# Editing a minibinder against DndE

The starting design is a helical minibinder of 74 residues that lays its fourth helix across a largely helical surface of its target, the bacterial DNA sulfur modification protein DndE.

Target sequence: MRPPVEHVRVSTKGKEILIKIKRRTGLEHWNEVCRVALCHSLSNPTSPPKLERVSDSTIDIEWKTFAGQYQKEFAAMIMLRSKQHGININDREEIAQYFRSHLERGIVSLQTSKDVSSLFHYSQHFELKDNP

Starting binder: MFDLYDLFAVEFGKFGDDKSMKRFIKRRKIKDKKKKIEAILKRLASAEFNDSDYDKLIKVLAWILIILIFLDDD

Co-folded model of the target and the binder:
Amino acid sequence: MRPPVEHVRVSTKGKEILIKIKRRTGLEHWNEVCRVALCHSLSNPTSPPKLERVSDSTIDIEWKTFAGQYQKEFAAMIMLRSKQHGININDREEIAQYFRSHLERGIVSLQTSKDVSSLFHYSQHFELKDNP
Amino acid sequence: MFDLYDLFAVEFGKFGDDKSMKRFIKRRKIKDKKKKIEAILKRLASAEFNDSDYDKLIKVLAWILIILIFLDDD
């Protein structure tokens, strides 16, 4: 399945947020935290807002490194959401911009997500049962 | 939103303080979730769905992947 982007890039603002998320969640690698951010955005059925001005940070992850063992899953979700939201699936630039919009929305929303914070807490302490 | 607390409590709450046993059980649970992912992808490829059905399946797949990222040791 063809990847939506060759390289996963993150805005300067996005990187600042990801640094805070990495500290909070204990995720050690950029690809891990970006995968969580993307999935969080994809779980929202609404189309992400278009990005108008985006400065690139130093984060630049090859698609294979980003997706790891989940290349099919990420590509499938992006293509399905693209079709639902009227993205021209034959326009590689439009798909890439759509992918980037999901990632950046996910990074912002992940900063305040209680569900993801709770999952990190459980992953550290498998013995705990009383987390609401 | 999908309630991850109940999922974790059921899956991991019965085992004691043995970190080696927790790691073993965690890896088995990861394997089971990957099988669910493959089944979801097959359904998405083979069935005609309305938008509401797609929203549900993508939401489940997205959250299964989030769970796997936190449980995966590599």
């Amino acid at each position: 399945m063809r990847p939506p982007v060759e390289h996963v890039r993150v805005s300067t603002k996005g990187k600042e947020i990801l640094i805070k998320i990495k500290r909070r969640t204990g995720l050690e690698h950029w690809n891990e935290v970006c995968r969580v951010a993307l999935c969080h955005s994809l779980s929202n059925p609404t189309s992400p807002p278009k990005l108008e001005r985006v400065s690139d940070s130093t984060i630049d992850i090859e698609w294979k490194t980003f997706a790891g063992q989940y290349q099919k899953e990420f590509a499938a979700m992006i293509m399905l959401r693209s079709k639902q939201h009227g993205i021209n699936i034959n326009d590689r630039e439009e798909i890439a911009q759509y992918f980037r919009s999901h990632l950046e929305r996910g990074i912002v929303s992940l900063q305040t997500s209680k569900d993801v914070s709770s999952l990190f807490h459980y992953s550290q302490h498998f013995e705990l049962k009383d987390n609401p | 939103m999908f309630d991850l607390y109940d999922l974790f409590a059921v899956e991991f709450g019965k085992f004691g303080d043995d970190k080696s046993m927790k790691r073993f059980i965690k890896r088995r649970k990861i394997k089971d979730k990957k099988k669910k992912i493959e089944a979801i992808l097959k359904r998405l490829a083979s069935a005609e769905f309305n938008d509401s059905d797609y929203d549900k399946l993508i939401k489940v797949l997205a959250w299964i992947l989030i769970i796997l990222i936190f449980l995966d040791d590599d």

Binder helix 4 supplies most of the contacts, from Asp55 to Phe70, while the other three helices touch the target alongside it. All structures and outcomes here are computed, and none is measured in a lab. Each trial edits the reference, meaning the best design so far, and is compared with it.

## Helix 4 and its neighbours

Does methionine in place of binder Leu68 give the target a stronger predicted partner? No, an equivalent one, so the reference stays. Both side chains rest against target Tyr70, which suggests that either flexible, nonpolar group can serve. Elsewhere, binder Lys34 loses its hydrogen bond to target Gln69 and binder Leu65 leaves target Glu73, at no evident cost.

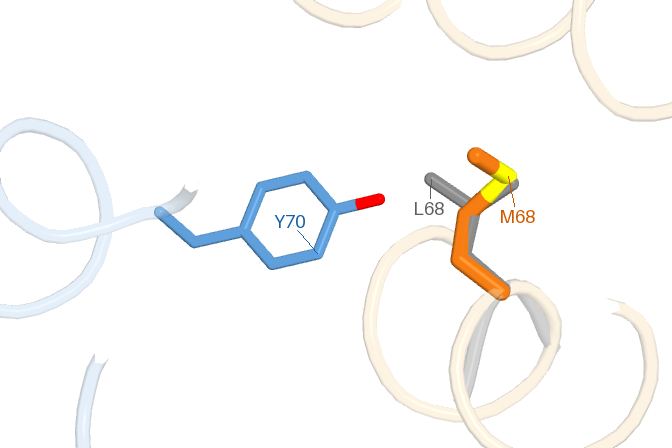
Methionine (orange) in place of binder Leu68 (gray), beside target Tyr70 (blue). Dashes in these pictures mark polar contacts in a single prediction; the description keeps to bonds found in a majority of the models.

Do glutamate in place of binder Asp55 and arginine in place of Leu65 push predicted affinity up or down? Far down. In the reference, Asp55 touches target Pro45, forms a salt bridge with Arg81 and hydrogen-bonds to Gln84, while Leu65 nestles among target Cys39, Tyr70, Glu73 and Phe74. The variant cannot be placed reliably. Burying a charge in that mostly nonpolar pocket is a plausible cause, but the longer acid may also matter.

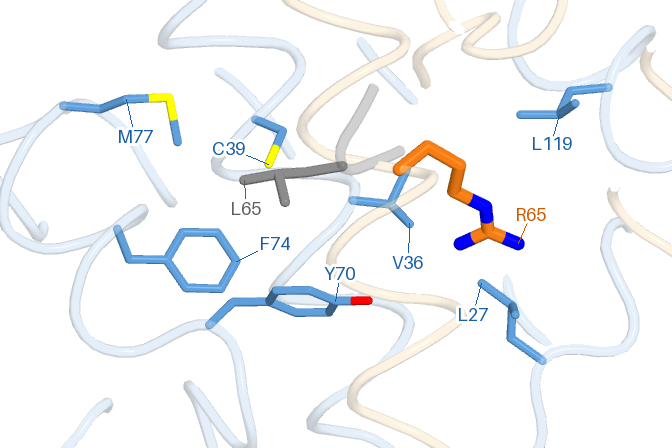
Arginine in place of binder Leu65, laid onto the earlier pose near target Cys39, Tyr70, Phe74 and Met77.

What does alanine in place of binder Leu65 do to computed affinity? It lowers it sharply, leaving the binding mode uncertain. Alanine is nonpolar and suits a helix, so the likely problem is reach: a methyl group cannot fill the space leucine occupies between target Cys39, Tyr70 and Phe74.

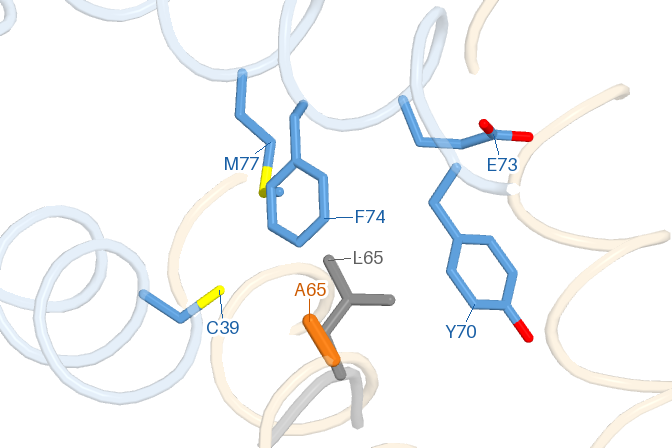
Alanine in place of binder Leu65, with target Cys39, Tyr70, Glu73, Phe74 and Met77.

Would histidine in place of binder Phe8 and valine in place of Ala62 compromise the modelled hold? Yes, it weakens, and no dependable placement emerges. Phe8, on helix 1, normally meets target Tyr122, and Ala62 lies against target Cys39 and Ser43. A more polar ring, a bulkier branched side chain, or both could be responsible.

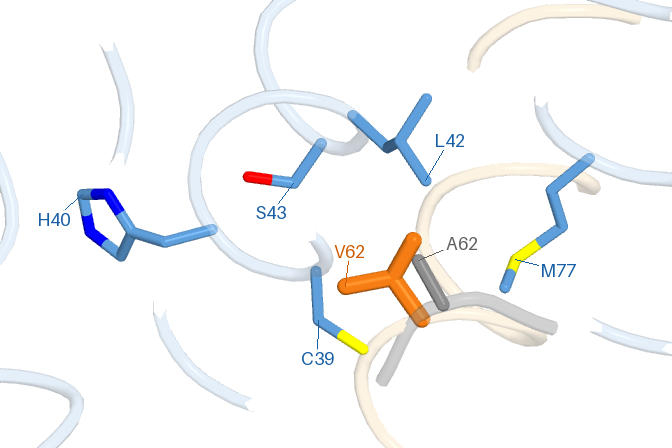
Valine in place of binder Ala62, with target Cys39, His40, Leu42, Ser43 and Met77.

Does leucine in place of binder Ala62 make the design stickier in the prediction? No, much less sticky, with no clear position on the target. Alanine already reaches target Cys39 and Ser43, so the helices probably approach too closely to admit leucine.

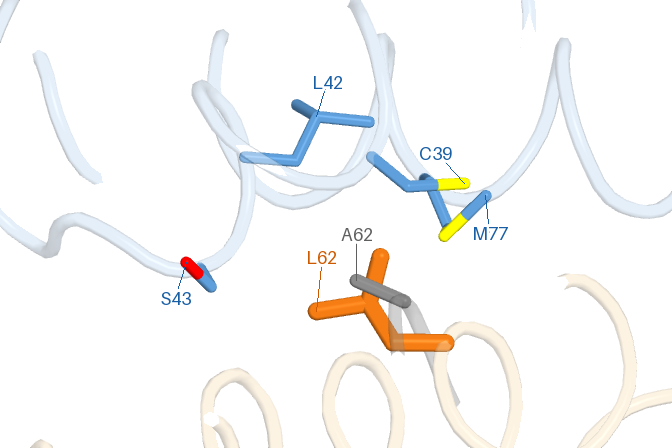
Leucine in place of binder Ala62, with target Cys39, Leu42, Ser43 and Met77.

## The loop after helix 2 and the helical contacts

Is glutamine in place of binder Arg28 expected to give the target a stronger partner? Yes, a stronger one is predicted, and it becomes the reference. Neither side chain at this loop position keeps a lasting contact with the target, so the contacts do not explain the gain.

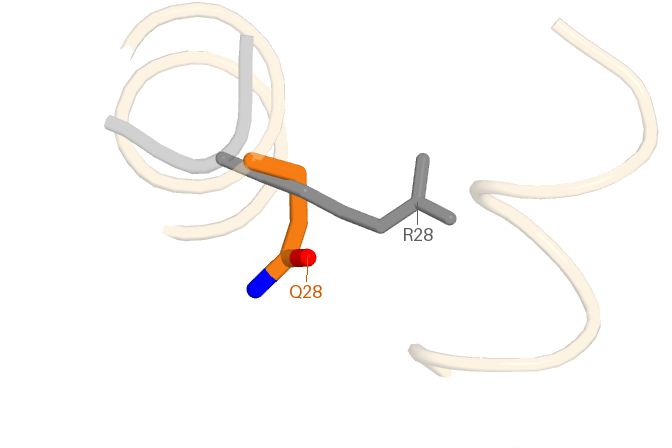
Glutamine in place of binder Arg28, with no target residue close enough to draw.

Which way do tyrosine in place of binder Lys22 and serine in place of Phe70 push computed affinity? Down, and the binder shifts on the target. On helix 2, Lys22 has no consistent partner in this reference, whereas tyrosine meets target Leu119 and hydrogen-bonds to Ser123. Serine also bonds to target Ser123 and still touches Phe120, but loses the phenylalanine's contacts with Leu27 and Leu119. The new hydrogen bonds may not repay the lost nonpolar contact, though the edits cannot be separated.

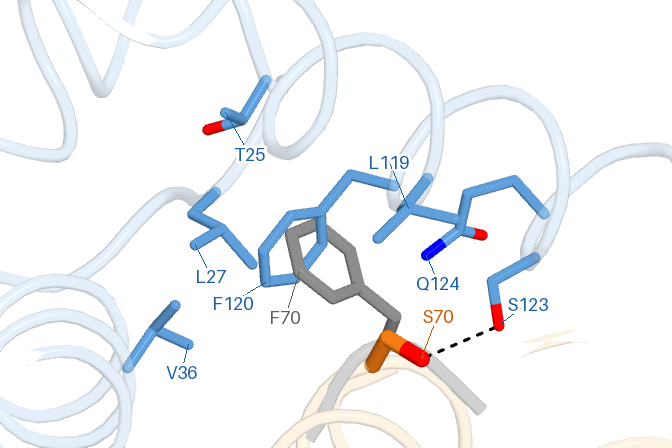
Serine in place of binder Phe70, with target Leu27, Leu119, Phe120 and Ser123.

What do valine in place of binder Leu44 and phenylalanine in place of Leu65 do to predicted affinity? They lower it, and the arrangement of the complex becomes doubtful. Leu44, on helix 3, reaches target Leu80, which the shorter valine might miss. A rigid ring may also fit poorly where Leu65 sits among target Cys39, Tyr70 and Phe74.

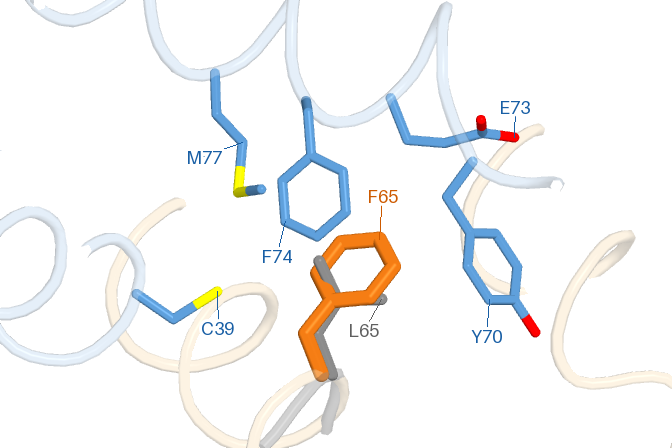
Phenylalanine in place of binder Leu65, with target Cys39, Tyr70, Glu73, Phe74 and Met77.

Would proline in place of binder Lys29 and glutamate in place of Leu71 compromise the modelled hold? No, it is predicted to tighten greatly, and both edits join Gln28 in the reference. Neither position, in the loop or on helix 4, touches the target consistently before or after. Elsewhere, binder Lys22 gains a salt bridge with target Asp115, while binder Ile58 and Trp63 lose contact with target Leu80 and Val116, respectively. Proline might stiffen the loop and glutamate might suit an exposed site, but any such effect is indirect, and neither edit can take sole credit.

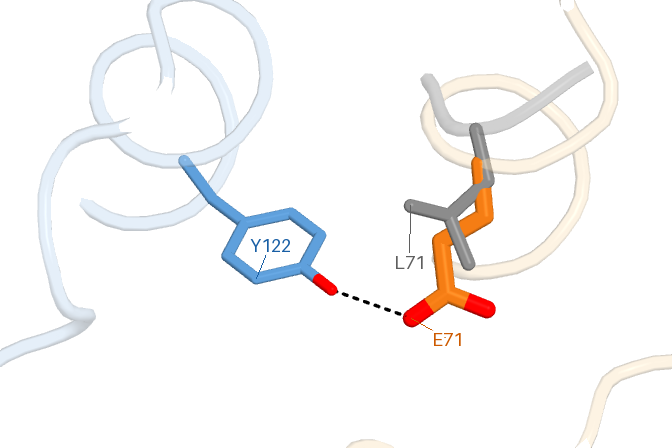
Glutamate in place of binder Leu71, with target Tyr122.

## Along helix 4 to the tail, with helix 3 alongside

Do methionine in place of binder Ile58 and isoleucine in place of Phe70 make the modelled binder stickier? No, about equally sticky, so neither is kept. Methionine retains the contact with target Arg81 and adds Met77. Isoleucine at 70 holds target Leu119 and Phe120 but gives up Leu27, Val36 and Ser123. Binder Lys26 also picks up target Tyr122, and Trp63 regains target Val116. Gains and losses may cancel.

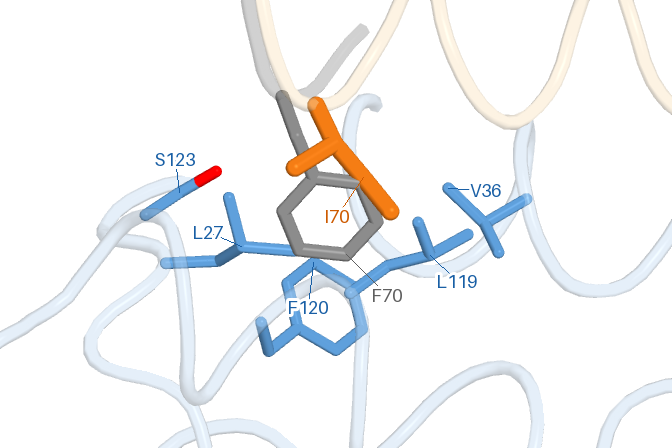
Isoleucine in place of binder Phe70, with target Leu27, Val36, Leu119, Phe120 and Ser123.

Does glutamate in place of binder Ile66 give the target a stronger predicted partner? No, a far weaker one, without a trustworthy binding mode. Ile66 covers target Val36, Cys39, His40 and Leu119. A carboxylate on this largely nonpolar patch would probably shed its water for little return.

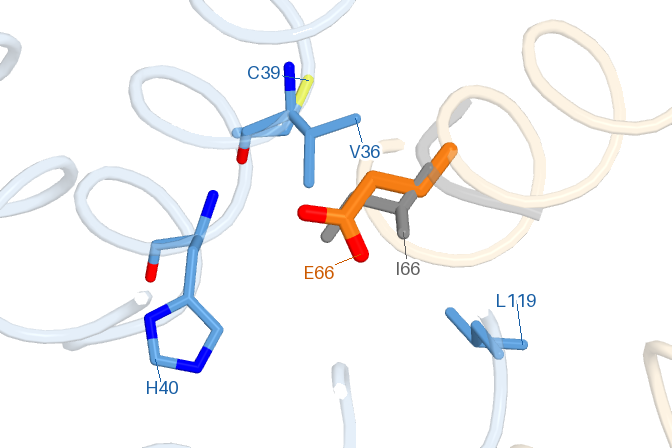
Glutamate in place of binder Ile66, laid onto the earlier pose near target Val36, Cys39, His40 and Leu119.

Do isoleucine in place of binder Leu44 and alanine in place of Leu65 move computed affinity up or down? Steeply down, and the binder's placement is unresolved. In the reference, Leu44 meets target Leu80, and Leu65 meets target Cys39, Tyr70 and Met77. Alanine at 65 is very costly by itself in the starting design, so it could account for this loss, leaving the effect of isoleucine unknown.

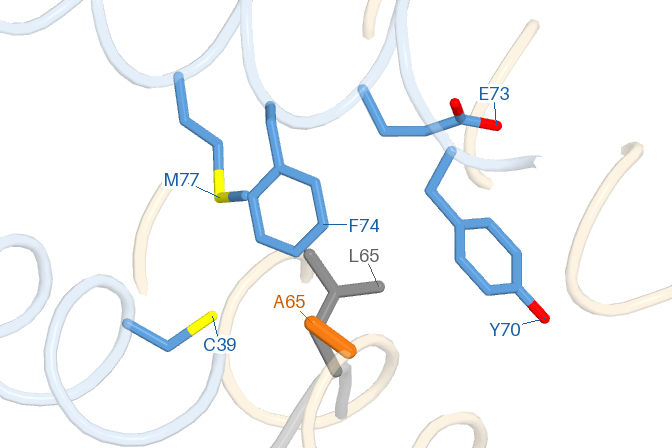
Alanine in place of binder Leu65, among target Cys39, Tyr70, Glu73, Phe74 and Met77.

What does glutamate in place of binder Ala62 do to expected affinity? It lowers it greatly, and no convincing complex is modelled. Glutamate brings both bulk and charge to alanine's spot against target Cys39 and Ser43. Since uncharged leucine also fares badly here, size alone may be enough.

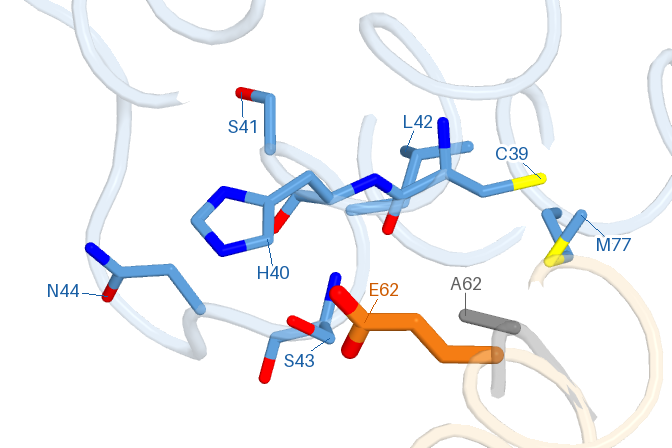
Glutamate in place of binder Ala62, laid onto the earlier pose near target Cys39, His40, Leu42, Ser43 and Met77.

Would phenylalanine in place of binder Leu41 and asparagine in place of Ile58 compromise the predicted hold? Yes, severely. On helix 3, position 41 trades target Glu73 for Lys72 and Ala76. Asparagine touches target Arg81 as isoleucine does, and binder Trp63 regains target Val116. These contacts do not readily explain so large a drop, though asparagine is more polar than isoleucine and less suited to a helix.

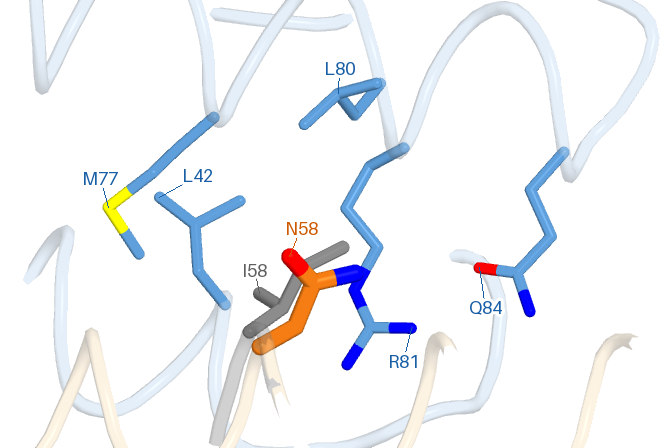
Asparagine in place of binder Ile58, with target Leu42, Met77, Leu80, Arg81 and Gln84.

Do lysine in place of binder Trp63 and tyrosine in place of Leu65 make the modelled binder stickier? No, far less sticky, and where it sits is unclear. Lysine removes the broad ring that lies against target His40, Asp115 and Leu119. Tyrosine brings extra bulk and a hydroxyl to leucine's site by target Cys39, Tyr70 and Met77. Either could disrupt the fit.

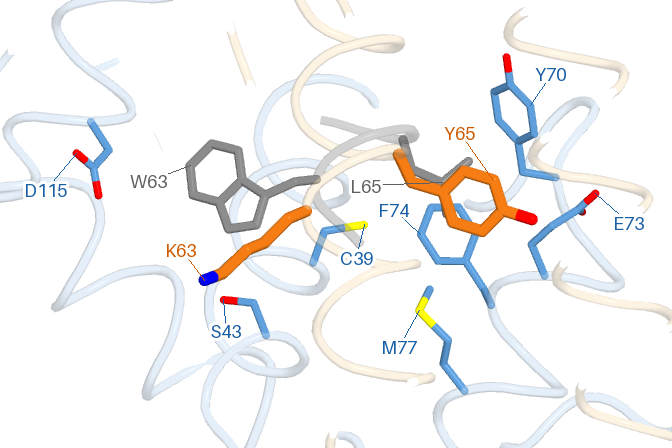
Tyrosine in place of binder Leu65 and lysine in place of Trp63, laid onto the earlier pose near target Cys39, Tyr70, Phe74, Met77 and Asp115.

Do methionine in place of binder Ile58 and serine in place of Asp73 give the target a stronger predicted partner? Yes, a stronger one, and both edits are kept. Methionine again adds target Met77 to the contact with Arg81. In the binder's tail, Asp73 lies near the like charge of target Glu32, which neutral serine only grazes. Binder Leu41 also gains target Ala76, while Phe70 loses target Ser123. Added nonpolar contact and reduced repulsion may both help, but neither edit is tested alone.

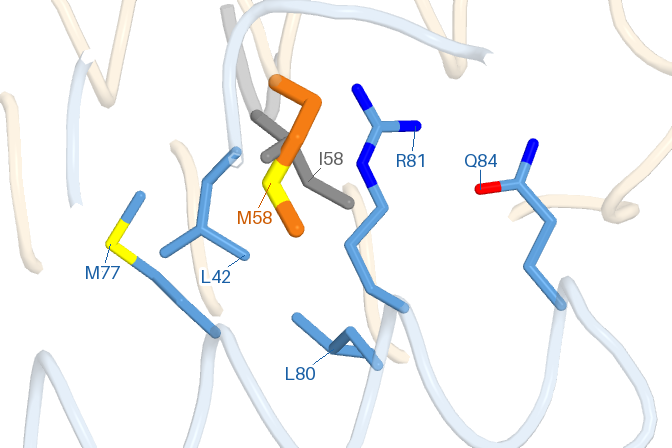
Methionine in place of binder Ile58, with target Leu42, Met77, Leu80, Arg81 and Gln84.

## The whole interface

The best design carries Gln28, Pro29, Met58, Glu71 and Ser73. Its interface is modelled with confidence, and it is predicted to bind far better than the start.

Final binder: MFDLYDLFAVEFGKFGDDKSMKRFIKRQPIKDKKKKIEAILKRLASAEFNDSDYDKLMKVLAWILIILIFEDSD

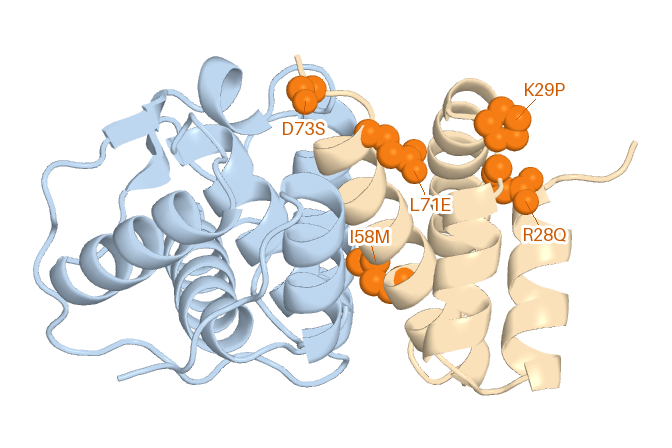
The final complex, with the target pale blue, the binder pale orange and side chains that differ from the start as orange spheres.

The predictions favor a closely fitted, nonpolar face on binder helix 4. The clearest needs are a small alanine at 62 against target Cys39 and Ser43, leucine at 65 beside target Tyr70 and Phe74, and a hydrophobic residue such as isoleucine at 66 over target Val36. Paired edits suggest, less firmly, keeping binder Trp63, sizeable nonpolar side chains at 58 and 70, leucines at 41 and 44, and Asp55 opposite target Arg81.

Around that face, the predictions favor binder Gln28, Pro29 together with Glu71, and Met58 together with a neutral Ser73 near target Glu32. They argue against adding bulk at binder position 62, shrinking 65 or putting an acid at 66, and more tentatively against charged or aromatic residues at 65.